How does a binder grip a patch of β-strands and loops that offers mostly valine, proline and phenylalanine, with few polar groups to pair with? That is the problem posed by this site on a DUF1842 domain-containing protein from Mycobacterium. The binder is a nanobody, numbered sequentially along its chain. All structures and binding effects here are computed, and none is measured.

Target sequence: MAELDYAFLAEYAQITDGNLTVVNASFIHVKVPVPTVFQLAIAGRVRAPADAGEVRVDIQFNGPDENAPTVKFQMNLNTEGHPVYDNKVGILFAVRAGVFIATHGLYVATIDVDGKKARTLAFEALPL

Starting nanobody: EVQLVESGGGLVQAGGSLRLSCVASGITIDNAWLAWYRQPPGNERDWVATIYLESKYYADSVKGRFTVSRDNAKNTLYLQMNSLEPEDTATYYCWDFMRKIWGQGTLVTVSS

Structure prediction before any mutation:
Amino acid sequence: MAELDYAFLAEYAQITDGNLTVVNASFIHVKVPVPTVFQLAIAGRVRAPADAGEVRVDIQFNGPDENAPTVKFQMNLNTEGHPVYDNKVGILFAVRAGVFIATHGLYVATIDVDGKKARTLAFEALPL
Amino acid sequence: EVQLVESGGGLVQAGGSLRLSCVASGITIDNAWLAWYRQPPGNERDWVATIYLESKYYADSVKGRFTVSRDNAKNTLYLQMNSLEPEDTATYYCWDFMRKIWGQGTLVTVSS
Repeated sequence: MAELDYAFLAEYAQITDGNLTVVNASFIHVKVPVPTVFQLAIAGRVRAPADAGEVRVDIQFNGPDENAPTVKFQMNLNTEGHPVYDNKVGILFAVRAGVFIATHGLYVATIDVDGKKARTLAFEALPL
Repeated sequence: EVQLVESGGGLVQAGGSLRLSCVASGITIDNAWLAWYRQPPGNERDWVATIYLESKYYADSVKGRFTVSRDNAKNTLYLQMNSLEPEDTATYYCWDFMRKIWGQGTLVTVSS
């Protein structure tokens, strides 16, 4: 069964030659004016059996306004061509996204792997 | 050169409706973070609405009365304003968040 090995927020993330390059990873506070579009990256690794085929990753952002539209990202990750360790493949992902910050407060990313909740990440948008 | 040009402003009585247009040139709007702002006389610009792909966001003061939309074929952003109130009197601007470009504005006056 596919599992999330790790995930984090970063200002920038890119996969190059099977590795992650990141800038300002693991932030929990962001000072921004409102409203704005805050550009960020979500990066991580899924571990799956080599014969799993595809792994679905869904990421959903919610802000402090429970009535605000949510932002969703969907990925289908293929197990072919990835490094094997501990009898599984490790599959990196890096997604750059814009998150609309209408109000200051807590922004939460929920990560699902194959339809099951795997992780919650969060940051607080603060006044400049 | 990228330009945003608003139109559709005018004088309307309270309770009335207007539709504003913002025509973009030099870019395609289908992947853009676009917004409407307004500047009441003597005040700062206030955010009104934002659109990106299928996502729409509204300021509390306009929810249920205003609708943001776009027509990708016409490269045009719209703001449908219903149930207008005198407090909606302002110059309305369209804004591109990523390119940091304003339009020139279009004046809306709502009379009692």

Each design is made from, and compared with, the best so far, called the template. Mutations are always in the binder.

Q: For binding, is the design with D30S, L53G and M98L a predicted improvement or regression?

A: A regression. D30 in CDR1 and L53 in CDR2 have no stable target contacts, while M98 in CDR3 rests against target V37 and Q39. Branched leucine may fit there less well than flexible methionine, or glycine may loosen CDR2. With no reliable pose, the cause stays open.

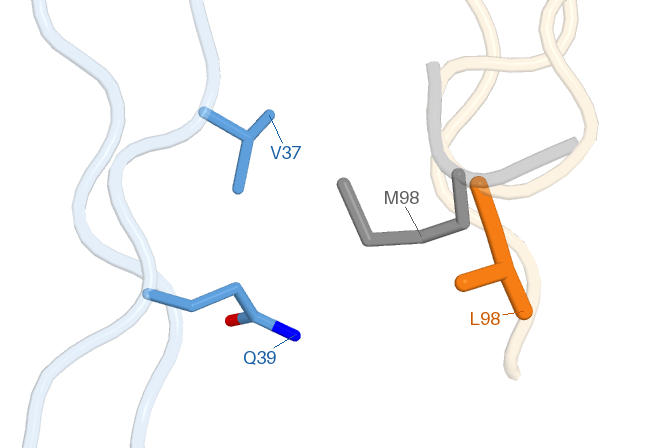
M98L near target V37 and Q39, overlaid on the template pose, with the old side chain gray, the new one orange and target residues blue. Throughout, dashed lines are the polar contacts of just the one model drawn; some don't hold up in repeat predictions, and the text doesn't count them.

Q: What is the predicted verdict on W33Q, Y57R and M98E: help, hindrance or neither?

A: A major hindrance. W33 in CDR1 covers target V37, G98 and F100, and Y57 in CDR2 meets target P69 and F100. Polar and charged replacements for these rings and M98 probably suit the greasy surface poorly, and no dependable pose emerges.

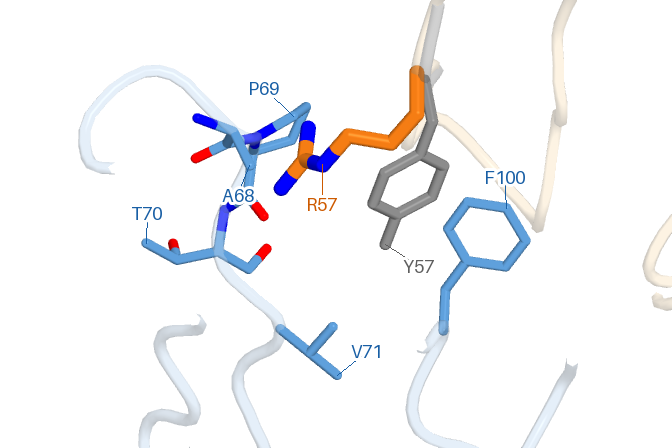
Y57R overlaid on the template pose near target P69, V71 and F100.

Q: Would T50S be worth keeping for binding?

A: No, predicted binding declines sharply. T50 in CDR2 touches target F100, and serine leaves the pose uncertain. Only a methyl group is removed, which suggests that it fills space beside the ring or steadies the binder's surface.

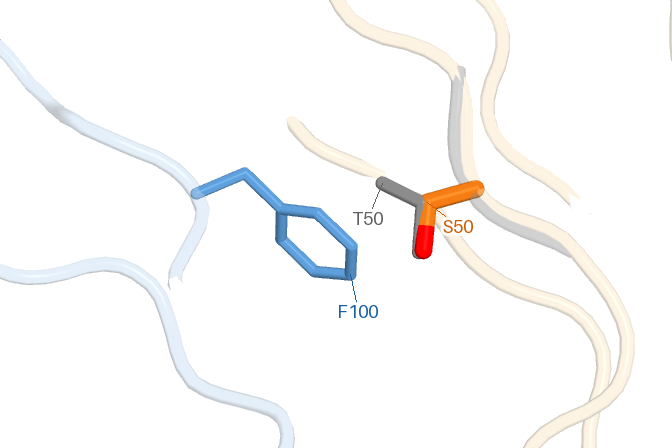
T50S overlaid on the template pose beside target F100.

Q: Is combining T50M and F97G likely to harm binding?

A: Yes, the predicted harm is large. F97 in CDR3 lies against target T36, V37 and F100. Glycine removes that ring, while methionine lengthens position 50. Either could explain why the model cannot place the binder confidently.

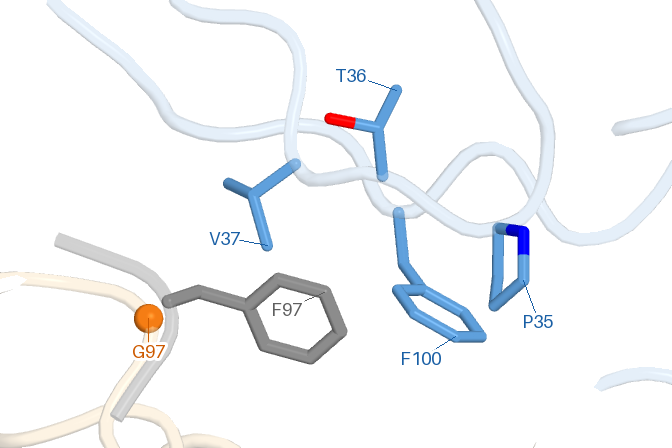
F97G overlaid on the template pose near target T36, V37 and F100.

Q: What affinity change is expected from Y57F with F97L?

A: A large decrease, with no trustworthy pose. Position 57 loses its hydroxyl and position 97 its aromatic ring, both beside target F100. Staying hydrophobic is apparently not enough, though neither mutation is isolated.

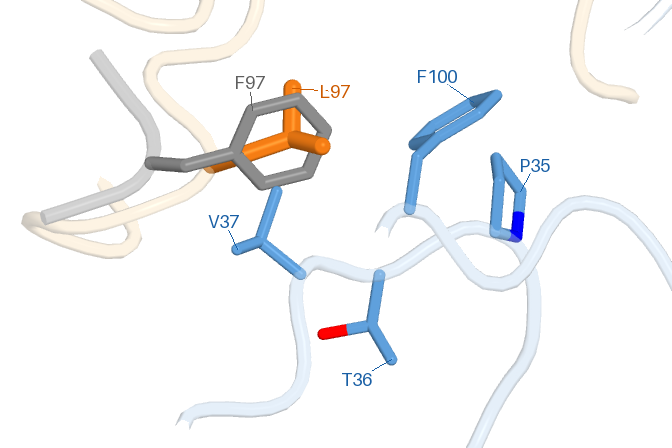
F97L near target P35, T36, V37 and F100.

Q: Do W33F and M98L together improve or worsen predicted binding?

A: They worsen it greatly. Both positions originally meet target V37, and their replacements remain nonpolar but change shape. Poorer packing is plausible, but the pose is unresolved and blame cannot be assigned.

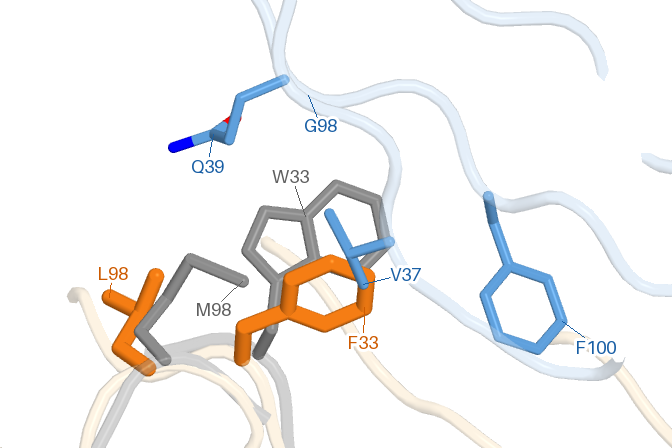
W33F and M98L overlaid on the template pose near target V37, Q39, G98 and F100.

Q: Are T50I, Y57D and F97Y a predicted help, a hindrance or neither?

A: A severe hindrance. All three positions border target F100 in the template, and the design finds no convincing pose. Replacing a ring with charged aspartate looks costly here, but the other mutations may contribute.

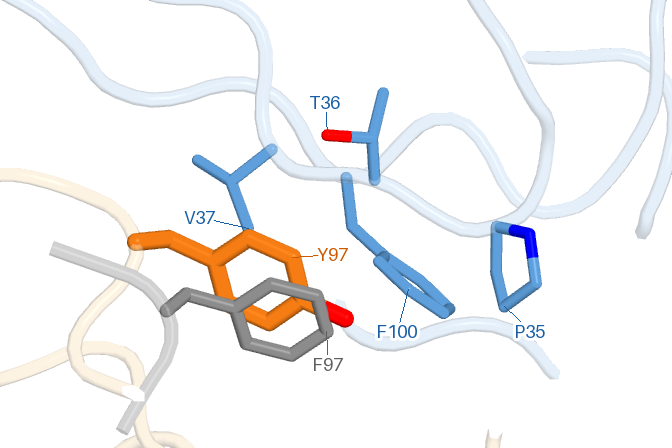
F97Y near target P35, T36, V37 and F100.

Q: Would K56D and F97Y be worth adopting together?

A: Yes, predicted binding improves, and this becomes the template. K56 in CDR2 only grazes target P69, and D56 has no lasting contact. Y97 keeps target T36 and V37 but leaves F100.

Elsewhere, binder W33 gains target P69 and V71, and binder S55 gains P69. Framework residue W47 loses target F100, and binder M98 loses V37. The interface seems to shift toward the target's P69 loop.

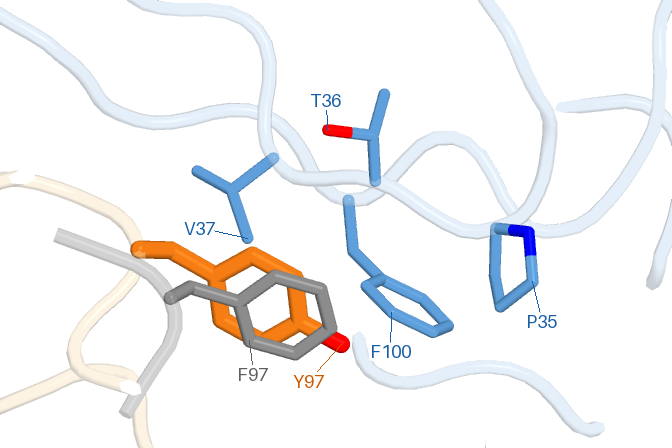
F97Y beside target T36, V37 and F100.

Q: Is the reversal Y97F likely to be harmful?

A: Yes, predicted binding falls. Y97 sits against target T36 and V37, and removing its hydroxyl leaves no clear pose. Tyrosine therefore matters in this background, although the contacts do not reveal why. The template keeps Y97.

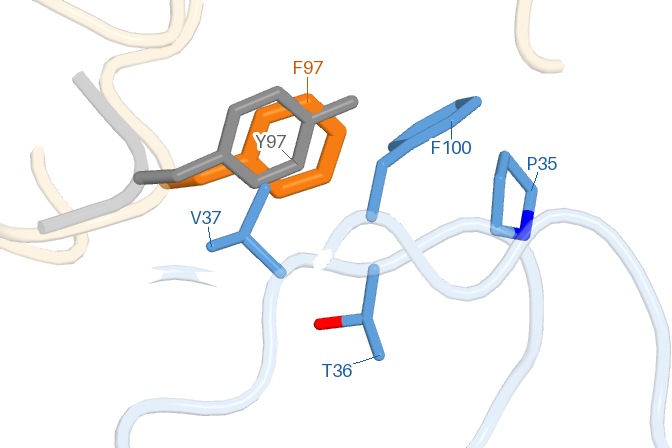
Y97F near target T36, V37 and F100.

Q: What is the expected affinity change for S55N, Y57W and Y97F?

A: An increase, and all three enter the template. N55 in CDR2 keeps serine's contact with target P69. Y57 in the outgoing template hydrogen-bonds to target D65 and touches N67, A68, P69, F100 and A102. W57 instead concentrates on target P69, V71 and F100, a nonpolar cluster suited to its broad ring.

Binder F97 and W47 regain target F100, and binder M98 trades target G98 for V37, while W33 releases P69 and V71. Since Y97F alone is unfavorable, its effect appears to depend on the CDR2 mutations.

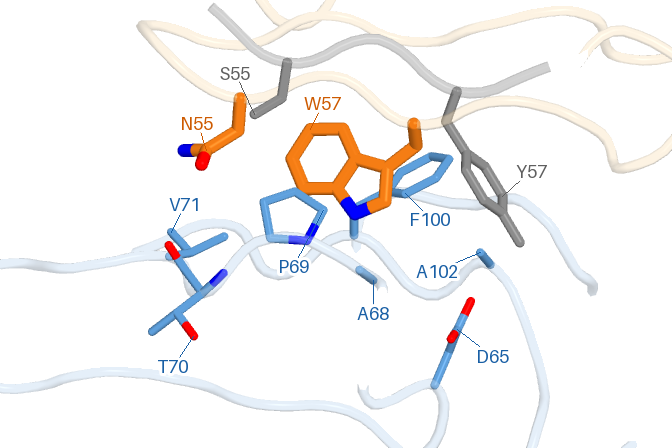
Y57W and S55N near target D65, P69, V71 and F100.

Q: Is T50Y a predicted improvement or regression?

A: A steep regression. Threonine's contact with target F100 gives way to an uncertain pose. With binder W47, W57 and F97 already around that ring, there may be no room for another.

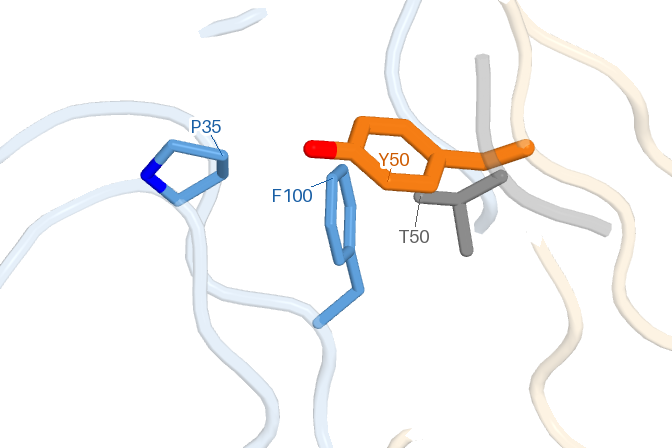
T50Y near target P35 and F100.

Q: What is the predicted verdict on T50K, N55G and W57Y?

A: A strong hindrance, without a reliable pose. Lysine brings charge toward target F100, glycine removes a side chain touching target P69, and tyrosine shrinks the ring that reaches target V71. Any of these could contribute.

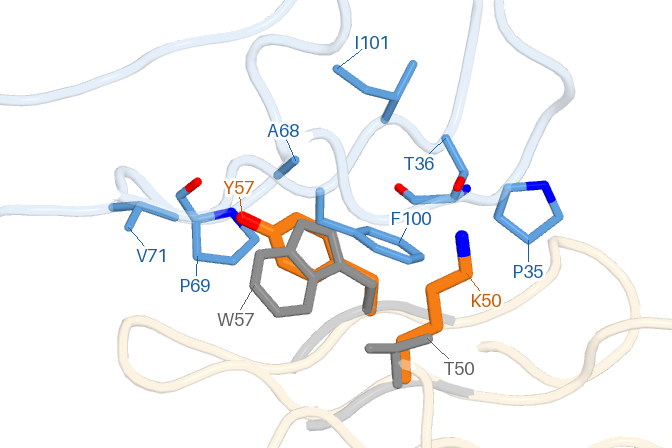
W57Y and T50K overlaid on the template pose near target P69, V71 and F100.

Q: Would D56I, W57Y and F97W be worth keeping?

A: No, predicted binding drops heavily, and the binder's placement is unclear. D56 only brushes target P69 in this template. The ring swaps seem likelier causes, reducing coverage at position 57 and adding bulk beside target T36, V37 and F100.

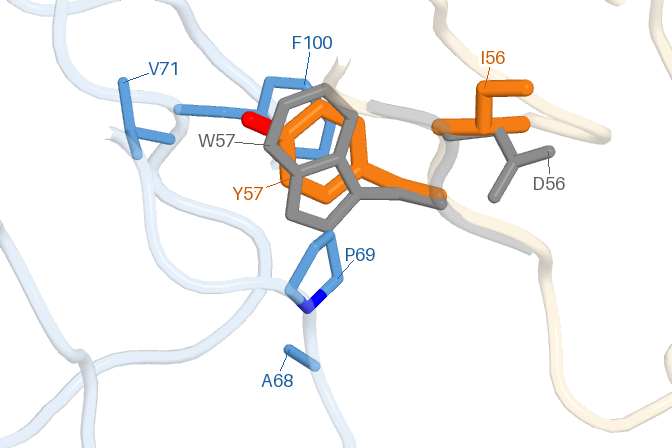
W57Y and D56I overlaid on the template pose near target A68, P69, V71 and F100.

Q: Is T50W likely to harm binding?

A: Yes, it is predicted to be very harmful, leaving no credible pose at target F100. Since serine, tyrosine and tryptophan each fare badly alone, position 50 seems to need a close size match to threonine.

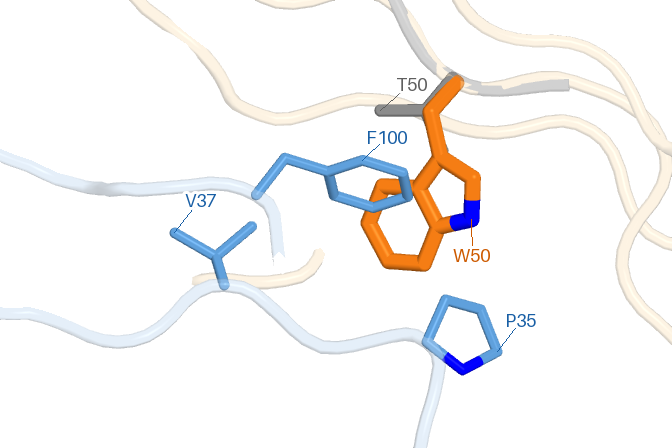
T50W overlaid on the template pose near target P35, V37 and F100.

Q: What affinity change is expected from W33Y?

A: An increase, and Y33 joins the template. It retains tryptophan's contacts with target V37, G98 and F100 and adds a hydrogen bond to the G98 backbone. Binder F97 also picks up target P35. Tyrosine probably suits this spot because its ring covers nonpolar surface while its hydroxyl can reach the backbone beside a glycine.

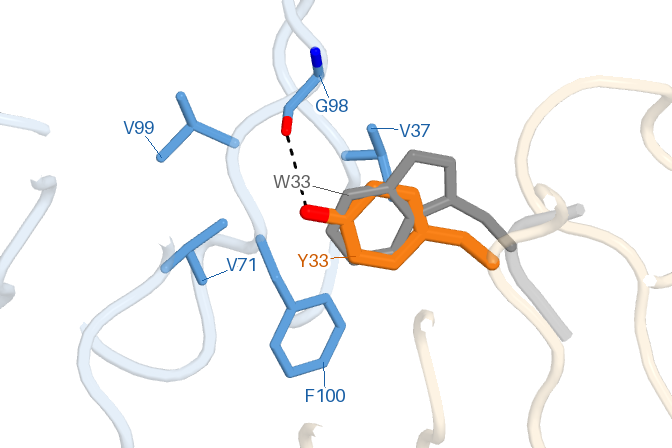
W33Y beside target V37, G98 and F100.

Q: Does W57F improve or worsen predicted binding?

A: It worsens it greatly. F57 still meets target P69 and F100 but loses V71, and binder N55 loses P69. Tryptophan's larger ring apparently spans the cluster and may help hold neighboring CDR2 residues against it.

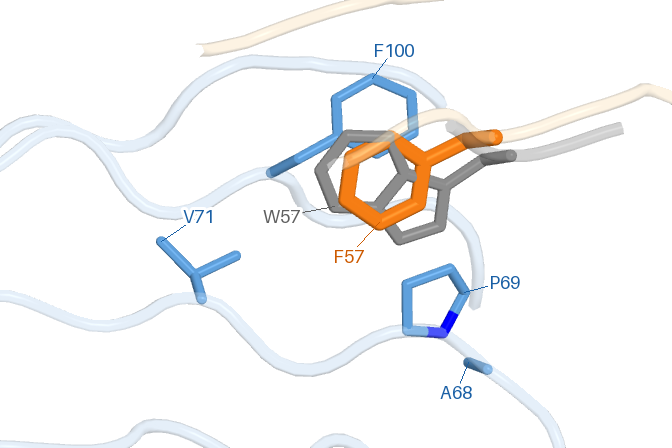
W57F near target P69, V71 and F100.

Q: Are Y33N, T50L and F97W a predicted help, a hindrance or neither?

A: A serious hindrance. Asparagine lacks Y33's ring and is probably too short to preserve its bond to target G98. The other mutations add bulk near target F100. No firm pose emerges, and their effects cannot be separated.

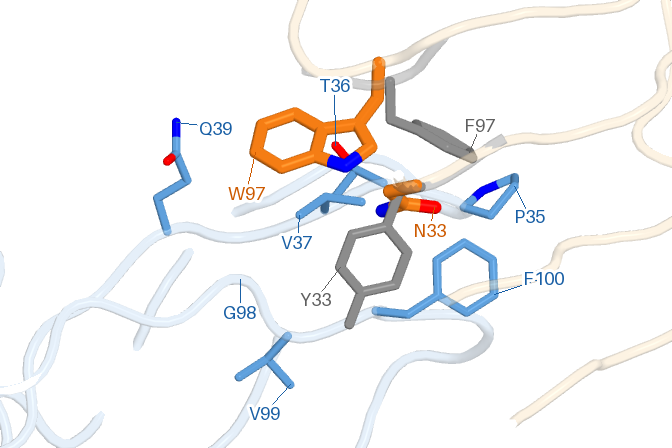
F97W and Y33N overlaid on the template pose near target P35, V37, G98 and F100.

Q: Would T50Q, N55S and F97S be worth adopting?

A: No, predicted binding declines steeply, with the pose in doubt. Serine cannot plausibly replace F97's coverage of target P35, T36, V37 and F100. Glutamine also puts a longer polar group near F100, while S55 shortens a side chain touching target P69.

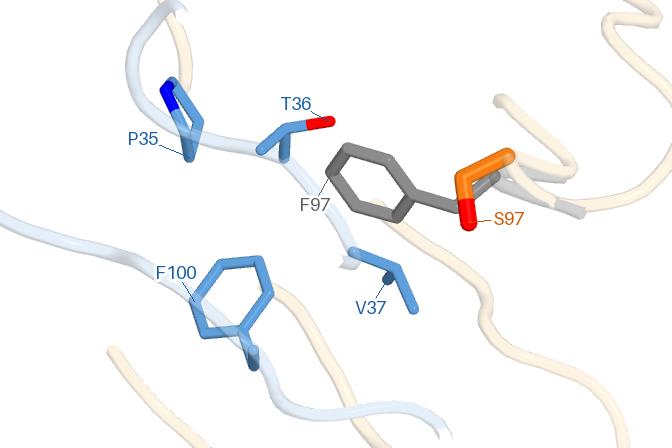
F97S overlaid on the template pose near target P35, T36, V37 and F100.

The best design overall carries W33Y, S55N, K56D and Y57W, with position 97 back at phenylalanine. It is predicted to bind far better than the start, though its modelled interface is only moderately confident.

Final nanobody: EVQLVESGGGLVQAGGSLRLSCVASGITIDNAYLAWYRQPPGNERDWVATIYLENDWYADSVKGRFTVSRDNAKNTLYLQMNSLEPEDTATYYCWDFMRKIWGQGTLVTVSS

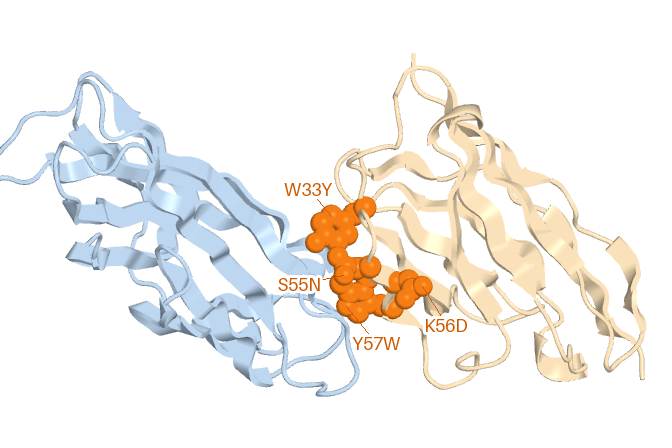
The final complex, with the target pale blue, the binder pale orange and side chains that differ from the start as orange spheres.

The predictions favor a fitted aromatic surround for target F100, formed by binder Y33, W47, W57 and F97, with compact T50 among them. Position 33 does best as tyrosine, combining packing with a backbone hydrogen bond. Position 57 favors tryptophan, spanning target P69, V71 and F100. Position 97 suits phenylalanine in the final setting, although tyrosine is preferred before the mutations at 55 and 57.

At the edges, binder M98 meets target V37 and Q39, Y52 meets V71, and N55 meets P69, but their individual value is untested, as is that of W47. The predictions argue against resizing T50 or shrinking W57 and, less directly, against replacing the central rings with small or charged side chains.